Biochemist: The target is an Imm1 family immunity protein from Amycolatopsis.

Target sequence: MSFRAIWDIYPDDPAGHVGGENVVVSTAAEADQLVERLRSPRAGTAKVWGPDIRQDVWTGQLLHVGVHESFAYISYTSDSVGLVFADGDPESPEYDSQDEEFPPGSGLPVGVVAAGLKEFLVSGTQPRAIPWAAAAGEL

Starting minibinder: RRRRRIRLRPLPGSDEDGPIPLPPVLRRRQAIKVLAERDPDTGLWNVRAKIIDAKGSKVYEFTASSLEEIEDRVEELADEFARSR

A model of the two together, with the target as the first chain:
């Protein structure tokens, strides 16, 4: 249906103001546009959840999404699954934005993360298009 | 070397009614969700924080006098949660 995405925009001067974006994504094209906006070197990582901001932040499904160099990064969190990262490219670096951290080896092709976001747009649940790393007791 | 202290800013332009969700954070293999509600009678914040890792989660409740105190308490609880794992 739709999801909400919020991310910071960092200034060049560390003493400058941190800006931000807060958007609702309703279409696949808008999901692609979000990924392209996250390529900006000043963009932080997006916090992504369902459209009811008050209820969905606490109880809902949560993605964190970032783009760094040639890789995209994604995590999923829910009460039933806990926190999980992707089993990505072993050459992908750790991505440590100013507010979010993704482990080394969790980066994916941008198109794969975009497909995951489009799946989440429809389902509001853990995207199956993402190769999630083993959680505790898996593997 | 960057300082990676948890920072909690109210979500832009949206929540004037009831508990205020603060933006979730992803730090050191933890996801952290925070709800804060200001008690108009006391001026204190009633805070719930859910700290989630790969194995599970825990909810913590506390009061605080400012957003800065909420940040400090959440940082301490995240460290405590990590040590208990």
């Amino acid at each position: 249906m739709s999801f909400r995405a919020i991310w910071d925009i960092y200034p060049d001067d560390p003493a400058g103001h941190v800006g931000g974006e807060n958007v609702v994504v309703s279409t696949a094209a808008e999901a692609d546009q979000l990924v392209e906006r996250l390529r900006s070197p000043r963009a932080g990582t997006a916090k992504v959840w369902g459209p009811d901001i008050r209820q969905d932040v606490w109880t809902g499904q949560l993605l964190h999404v970032g783009v760094h160099e040639s890789f995209a990064y994604i995590s999923y969190t829910s009460d039933s699954v806990g926190l999980v990262f992707a089993d990505g490219d072993p050459e992908s670096p750790e991505y440590d934005s100013q507010d979010e951290e993704f482990p080394p080896g969790s980066g994916l092709p941008v198109g794969v993360v975009a497909a995951g976001l489009k799946e989440f747009l429809v389902s509001g649940t853990q995207p199956r298009a993402i190769p999630w790393a083993a959680a505790a007791g898996e593997l | 070397r960057r300082r990676r202290r948890i920072r909690l800013r109210p979500l832009p332009g949206s929540d004037e009614d009831g508990p205020i969700p603060l933006p979730p954070v992803l730090r050191r293999r933890q996801a952290i969700k925070v709800l804060a509600e200001r008690d108009p009678d006391t001026g204190l914040w009633n805070v719930r924080a859910k700290i989630i890792d790969a194995k599970g989660s825990k909810v913590y409740e506390f009061t605080a006098s400012s957003l800065e105190e909420i940040e400090d308490r959440v940082e301490e609880l995240a460290d405590e949660f990590a040590r208990s794992r």

Structural biologist: All the structures and binding effects we discuss are computed predictions, not laboratory measurements.

Biochemist: The first trial is L22F/K33D/K50G in the binder. What do those residues touch, and what happens?

Structural biologist: L22 grazes target V57. K33 hydrogen-bonds to the target backbone at V57, W58 and G60, while K50 bonds to the W58 backbone and pairs with target D79. The predicted effect is negative, so the starting design remains the parent, the best so far. The pose shifts, F22 and D33 engage target R54, and G50 loses both polar links. Losing the lysines may matter, but the three effects cannot be separated.

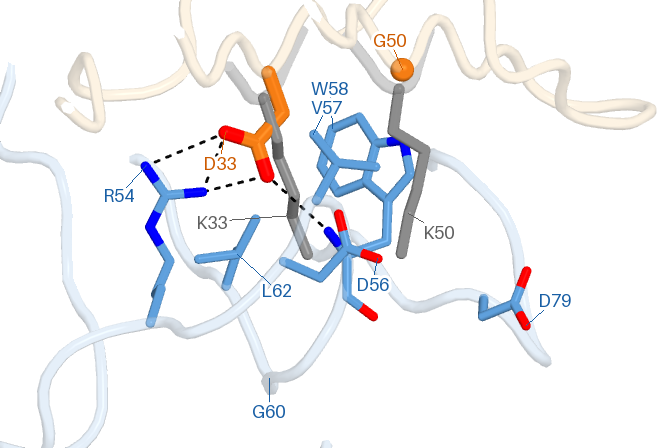
Binder K33D/K50G near target R54, W58 and D79, with old side chains gray, new ones orange and target residues blue. Here and below, any dashes link polar atoms that lie close in one sampled model; the description keeps to bonds found in a majority of the models.

Biochemist: What about R2Y/D17Y/K50R?

Structural biologist: Only K50 has steady partners, target W58 and D79. The variant ranks lower. Neither tyrosine engages the target, and arginine keeps the salt bridge and W58 contact but loses the backbone hydrogen bond. Positive charge alone may not be enough here.

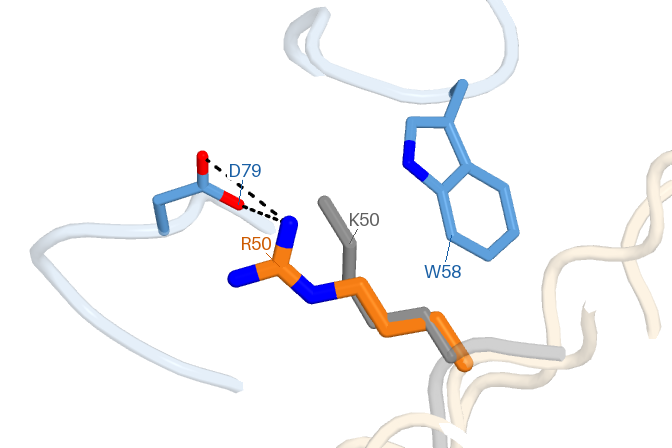
Binder K50R beside target W58 and D79.

Biochemist: How does R2K/P12Q/D53S fare?

Structural biologist: R2 has no regular partner, P12's backbone bonds to target N22, and D53 pairs backbone to backbone with target L83. The ranking is essentially unchanged, and the parent stays. Both hydrogen bonds disappear, suggesting that neither is essential.

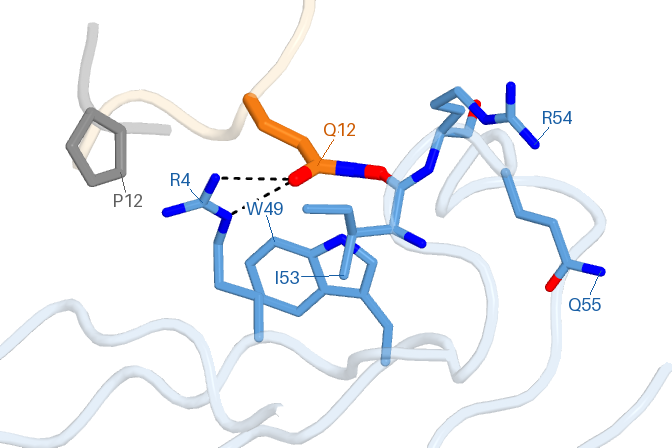
Binder P12Q near target W49, I53 and R54, with the old binder overlaid on the new pose.

Biochemist: And P21W/R29S/R48M?

Structural biologist: P21 rests against target V57, R29 against target F85 and P103, and R48 against target W58. The combination is computed to be unfavorable. W21 and M48 both touch target W58, whereas S29 only brushes target L83. The lost R29 contacts are a plausible cause, though not isolated here.

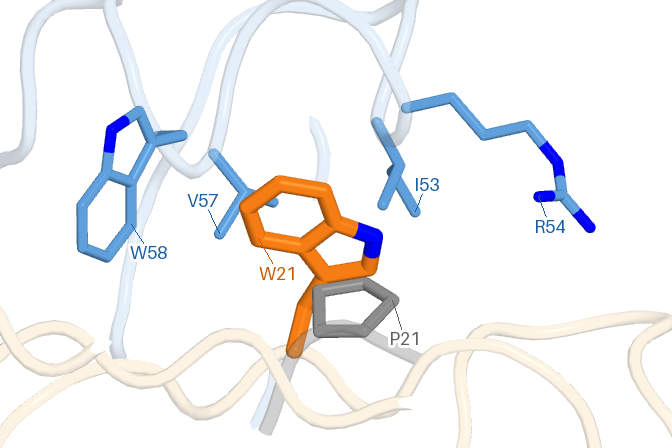
Binder P21W near target V57 and W58.

Biochemist: What does R29I do alone?

Structural biologist: It replaces the arginine lying against target F85 and P103, and the predicted effect is strongly negative. The binder can no longer be placed reliably, so new contacts cannot be read. A long, flexible side chain may reach across those rings in a way that branched isoleucine cannot.

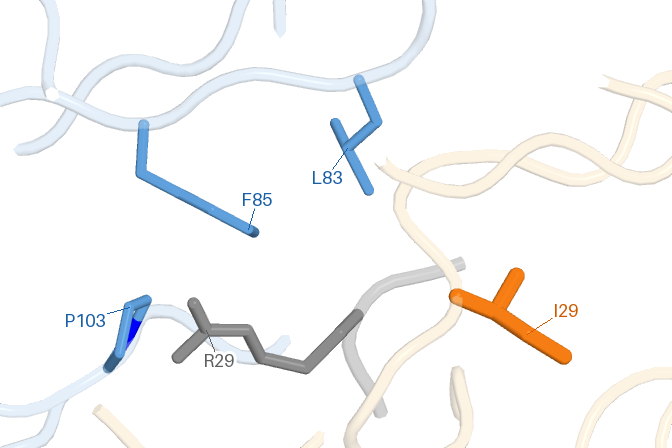
Binder R29I overlaid on the earlier pose, near target L83, F85 and P103.

Biochemist: What happens with R28K/Q30M/V59I?

Structural biologist: R28's backbone bonds to target E101, Q30 skims target L83, and V59 touches target W58. This ranks about level with the parent. All three contacts persist, probably because the backbone bond needs no arginine, position 30 is peripheral, and isoleucine resembles valine.

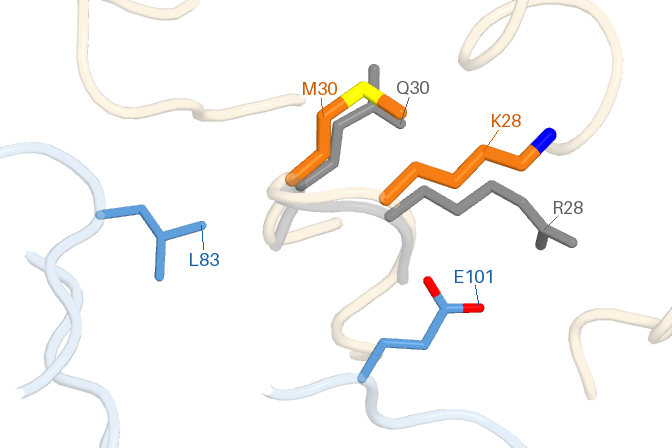
Binder R28K/Q30M beside target L83 and E101.

Biochemist: How about P24R/R29E/D53F?

Structural biologist: P24 nestles among target K47, W49, V57 and L62, R29 covers target F85 and P103, and D53 bonds to target L83. The design ranks lower. In a shifted pose, R24 reaches target H64, S75 and L83 and forms a salt bridge with E100. E29 has no steady partner and F53 loses the backbone bond. The new contacts apparently cannot offset those lost.

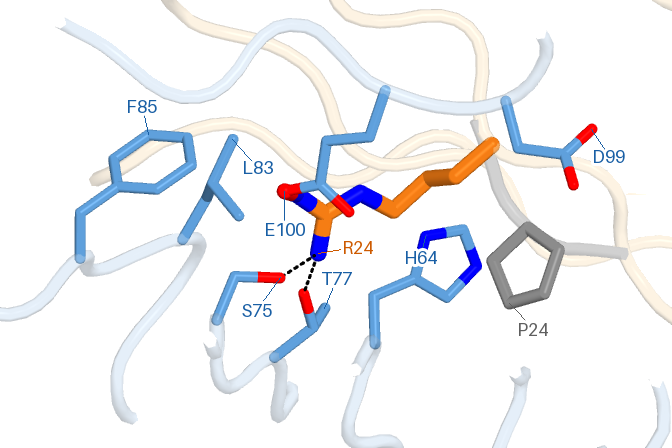
Binder P24R near target H64, S75 and E100, with the old binder overlaid on the new pose.

Biochemist: And K50L by itself?

Structural biologist: K50 links to target D79 and the W58 backbone. The substitution is computed to be unfavorable. Leucine still touches W58 but makes neither polar link, and binder A31 and I52 lose target T77. This suggests that lysine's amino group matters beyond its hydrocarbon stem.

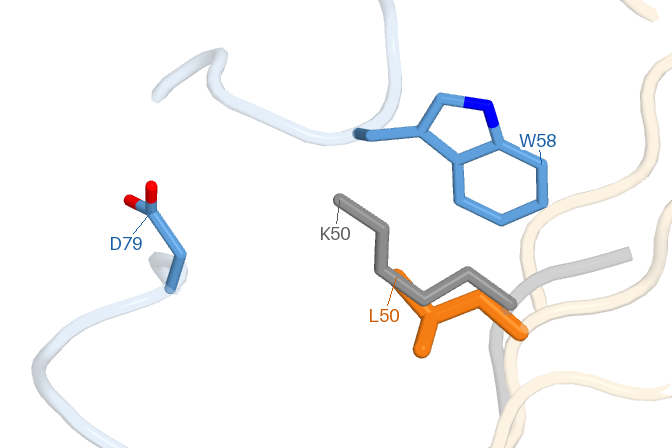
Binder K50L beside target W58 and D79.

Biochemist: Where does R2Y/D53L/K55T land?

Structural biologist: R2 and K55 lack steady contacts, while D53 has its backbone bond to target L83. It ranks far lower. L53 loses that bond, and T55 just reaches target A136. Since the D53S variant loses the same bond without penalty, the contacts do not explain such a large drop.

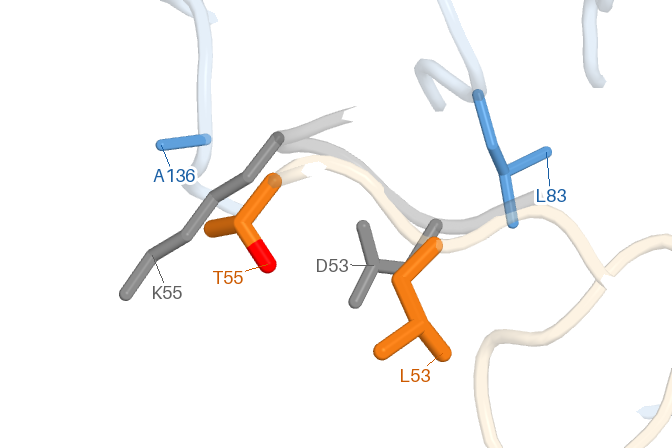
Binder D53L/K55T near target L83 and A136.

Biochemist: What comes of R4K/L35N/K50H?

Structural biologist: R4 pairs with target D96, L35 leans on target W58, and K50 holds target W58 and D79. The predicted effect is negative. K4 keeps the salt bridge and adds target S97 and Q98. N35 and H50 still touch W58, but histidine lacks both of lysine's polar links, a likely contributor given K50L.

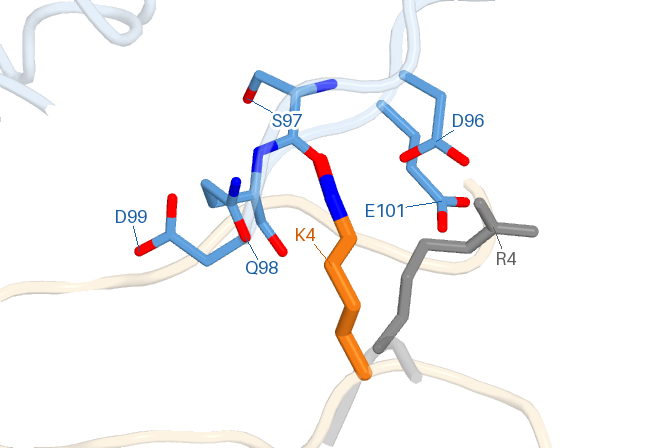
Binder R4K near target D96, S97 and Q98.

Biochemist: And D17M/A31I/L35W?

Structural biologist: D17 has no fixed partner, A31 sits against target T77, and L35 against target W58. This is computed to be strongly unfavorable. Yet I31 adds target L83, and W35 adds target D56. The larger side chains might crowd a close fit, though the contacts alone give no explanation.

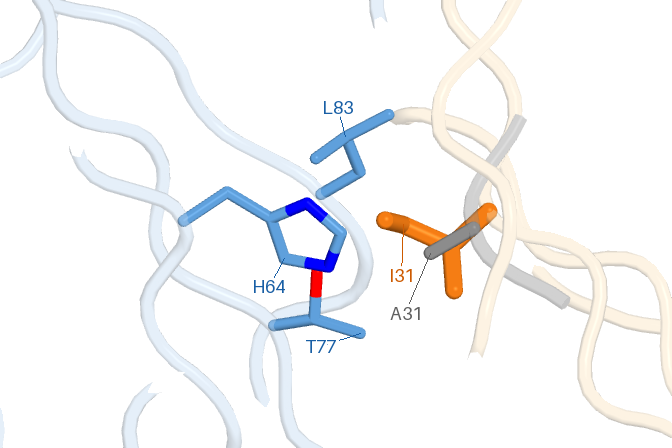
Binder A31I among target H64, T77 and L83.

Biochemist: What does V25I do?

Structural biologist: V25 only skirts target H64 and E100. The predicted effect is neutral. Isoleucine makes similarly faint contact with target H64 and D99, so the extra carbon seems to have little to engage.

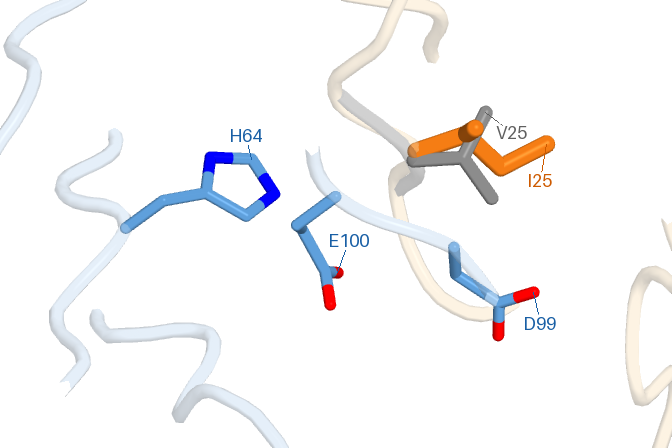
Binder V25I near target H64, D99 and E100.

Biochemist: How does L11H/D17F/K33I compare?

Structural biologist: L11 touches target I6, W49 and I53, and D17 is unengaged. K33, besides its hydrogen bonds, lies along target V57, W58 and L62. The variant ranks about the same. H11 loses W49, F17 grazes target R54, and I33 keeps the packing without the hydrogen bonds. Nonpolar contact may therefore be enough at binder position 33.

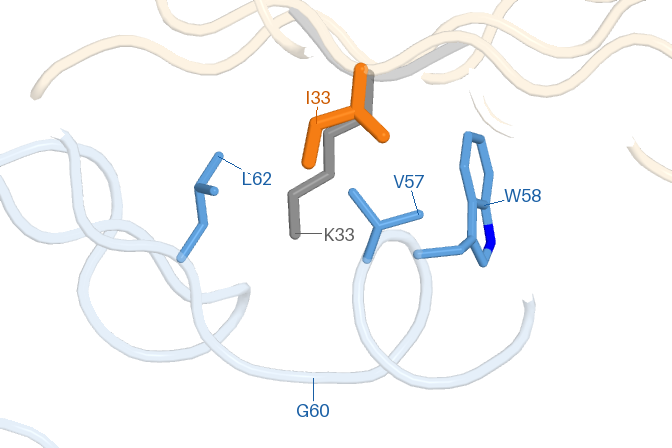
Binder K33I beside target V57, W58, G60 and L62.

Biochemist: What about P24N?

Structural biologist: The proline sits among target K47, W49, V57 and L62. Its replacement ranks lower. Asparagine retains only L62, and neighboring binder P23 loses target K47. Proline's rigid, nonpolar ring probably shapes the loop and suits this largely hydrophobic patch better than a polar side chain.

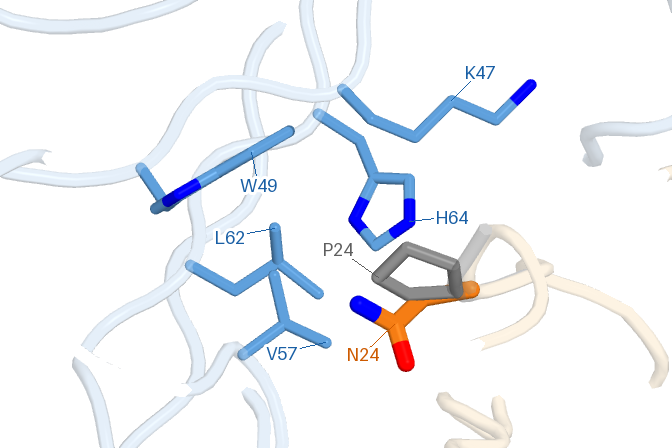
Binder P24N among target K47, W49, V57 and L62.

Biochemist: And S57F?

Structural biologist: Binder S57 has no consistent contact with the target. The predicted effect is positive, and this becomes the parent. F57 lies against target D79, although binder R4, L11 and P21 lose some contact elsewhere. The ring plausibly extends the interface beside the salt bridge made by binder K50.

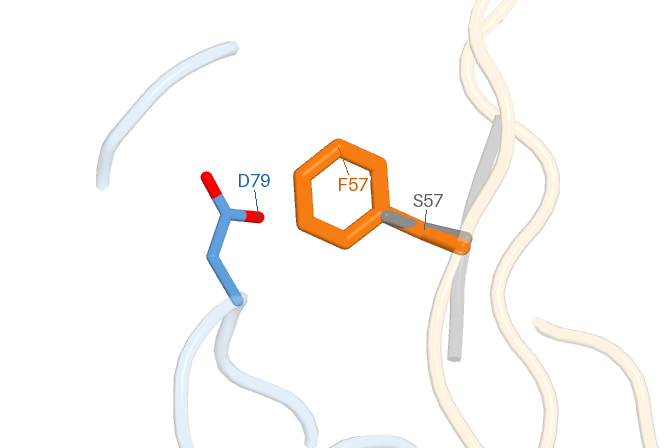
Binder S57F beside target D79.

Biochemist: On that parent, what does R3H/A54G/K55R do?

Structural biologist: R3 is unengaged, A54 brushes target V81 and L83, and K55 now touches target G137 and bonds to its backbone. The ranking hardly moves, so these are not kept. H3 stays free, G54 remains marginal, and R55 loses G137, suggesting that this link is dispensable.

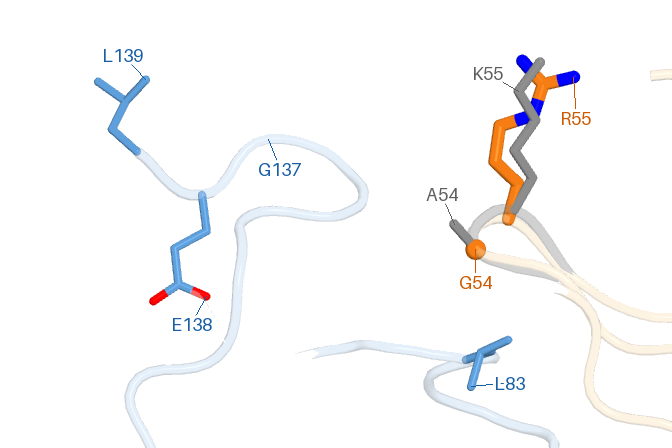
Binder A54G/K55R near target L83 and G137.

Biochemist: How does V25L fare?

Structural biologist: In this parent, V25 rests against target D99. The substitution is computed to be neutral. Leucine gives up that contact and only skims target H64. As with V25I, the exact aliphatic shape seems unimportant.

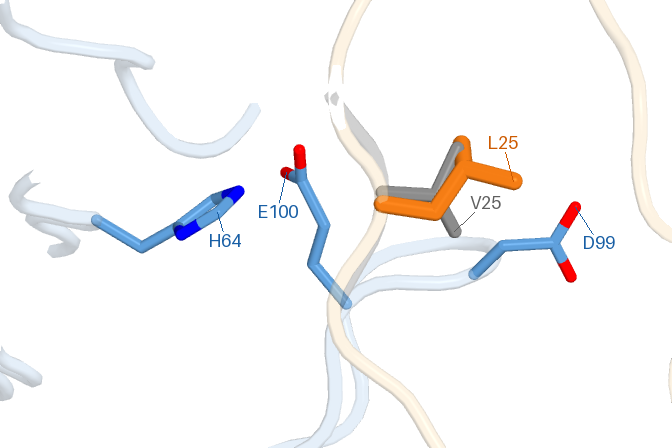
Binder V25L near target H64, D99 and E100.

Biochemist: What happens with L35I/D53E/K55I?

Structural biologist: The old residues meet target W58, L83 and G137, respectively. The predicted effect is negative. I35 and E53 preserve their contacts, I55 loses G137, and binder R4 lets go of target Q98. The cause is unclear, especially as the K55R variant tolerates losing G137.

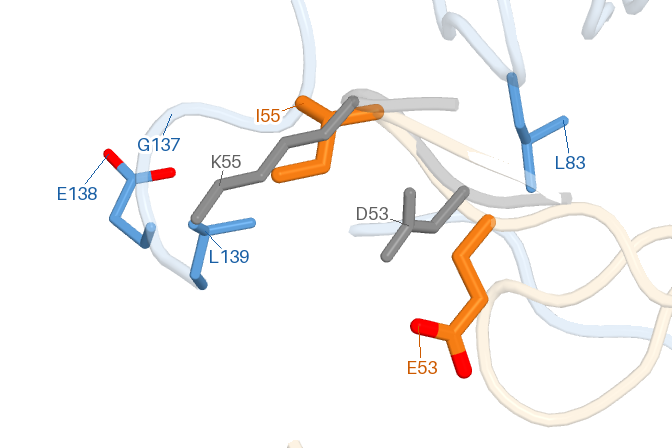
Binder D53E/K55I near target L83 and G137.

Biochemist: And R3H/R5P/P23E?

Structural biologist: R3 has no steady partner, R5 grazes target D99, and P23 touches target K47. The variant ranks far higher and becomes the parent. H3 lightly meets target D99, P5 is unengaged, and E23 lies against target I6 and K47. Binder P24 also regains K47, and binder L11 gains target V57. Glutamate may complement the nearby lysine's charge, though no salt bridge is predicted, and P5 may stiffen its loop. No single substitution can take the credit.

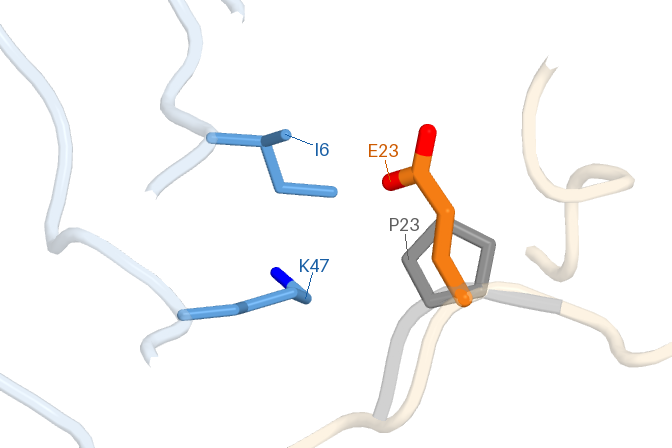
Binder P23E beside target I6 and K47.

Biochemist: Which design is best overall?

Structural biologist: The one carrying R3H/R5P/P23E/S57F. It ranks far higher than the start, and its interface is predicted with confidence.

Final sequence: RRHRPIRLRPLPGSDEDGPIPLEPVLRRRQAIKVLAERDPDTGLWNVRAKIIDAKGFKVYEFTASSLEEIEDRVEELADEFARSR

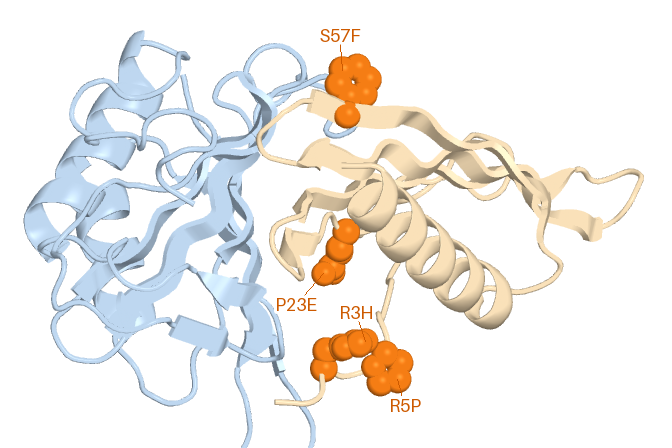
The whole final complex, with the target pale blue, the binder pale orange and side chains that differ from the start as orange spheres.

Biochemist: So what does this target want from a binder?

Structural biologist: The predictions favor surrounding target W58 with aliphatic groups and the stems of long side chains, here binder K33, L35, R48, K50 and V59. Position 50 prefers lysine, which reaches both the target backbone and D79, whereas position 33 appears to accept isoleucine. An aromatic residue at binder position 57 adds favorable contact with target D79.

Elsewhere, they favor binder proline 24 against target K47, V57 and L62, and arginine 29 across target F85 and P103. Binder L26 fills a site lined by target H64, L83, F85 and F102, though no trial varies it. Glutamate 23 near target K47 is favored in the company of binder H3 and P5.

They argue against replacing binder P24, R29 or K50. More tentatively, since the evidence comes from combined substitutions, avoid enlarging A31, replacing L35, or putting bigger residues at position 53.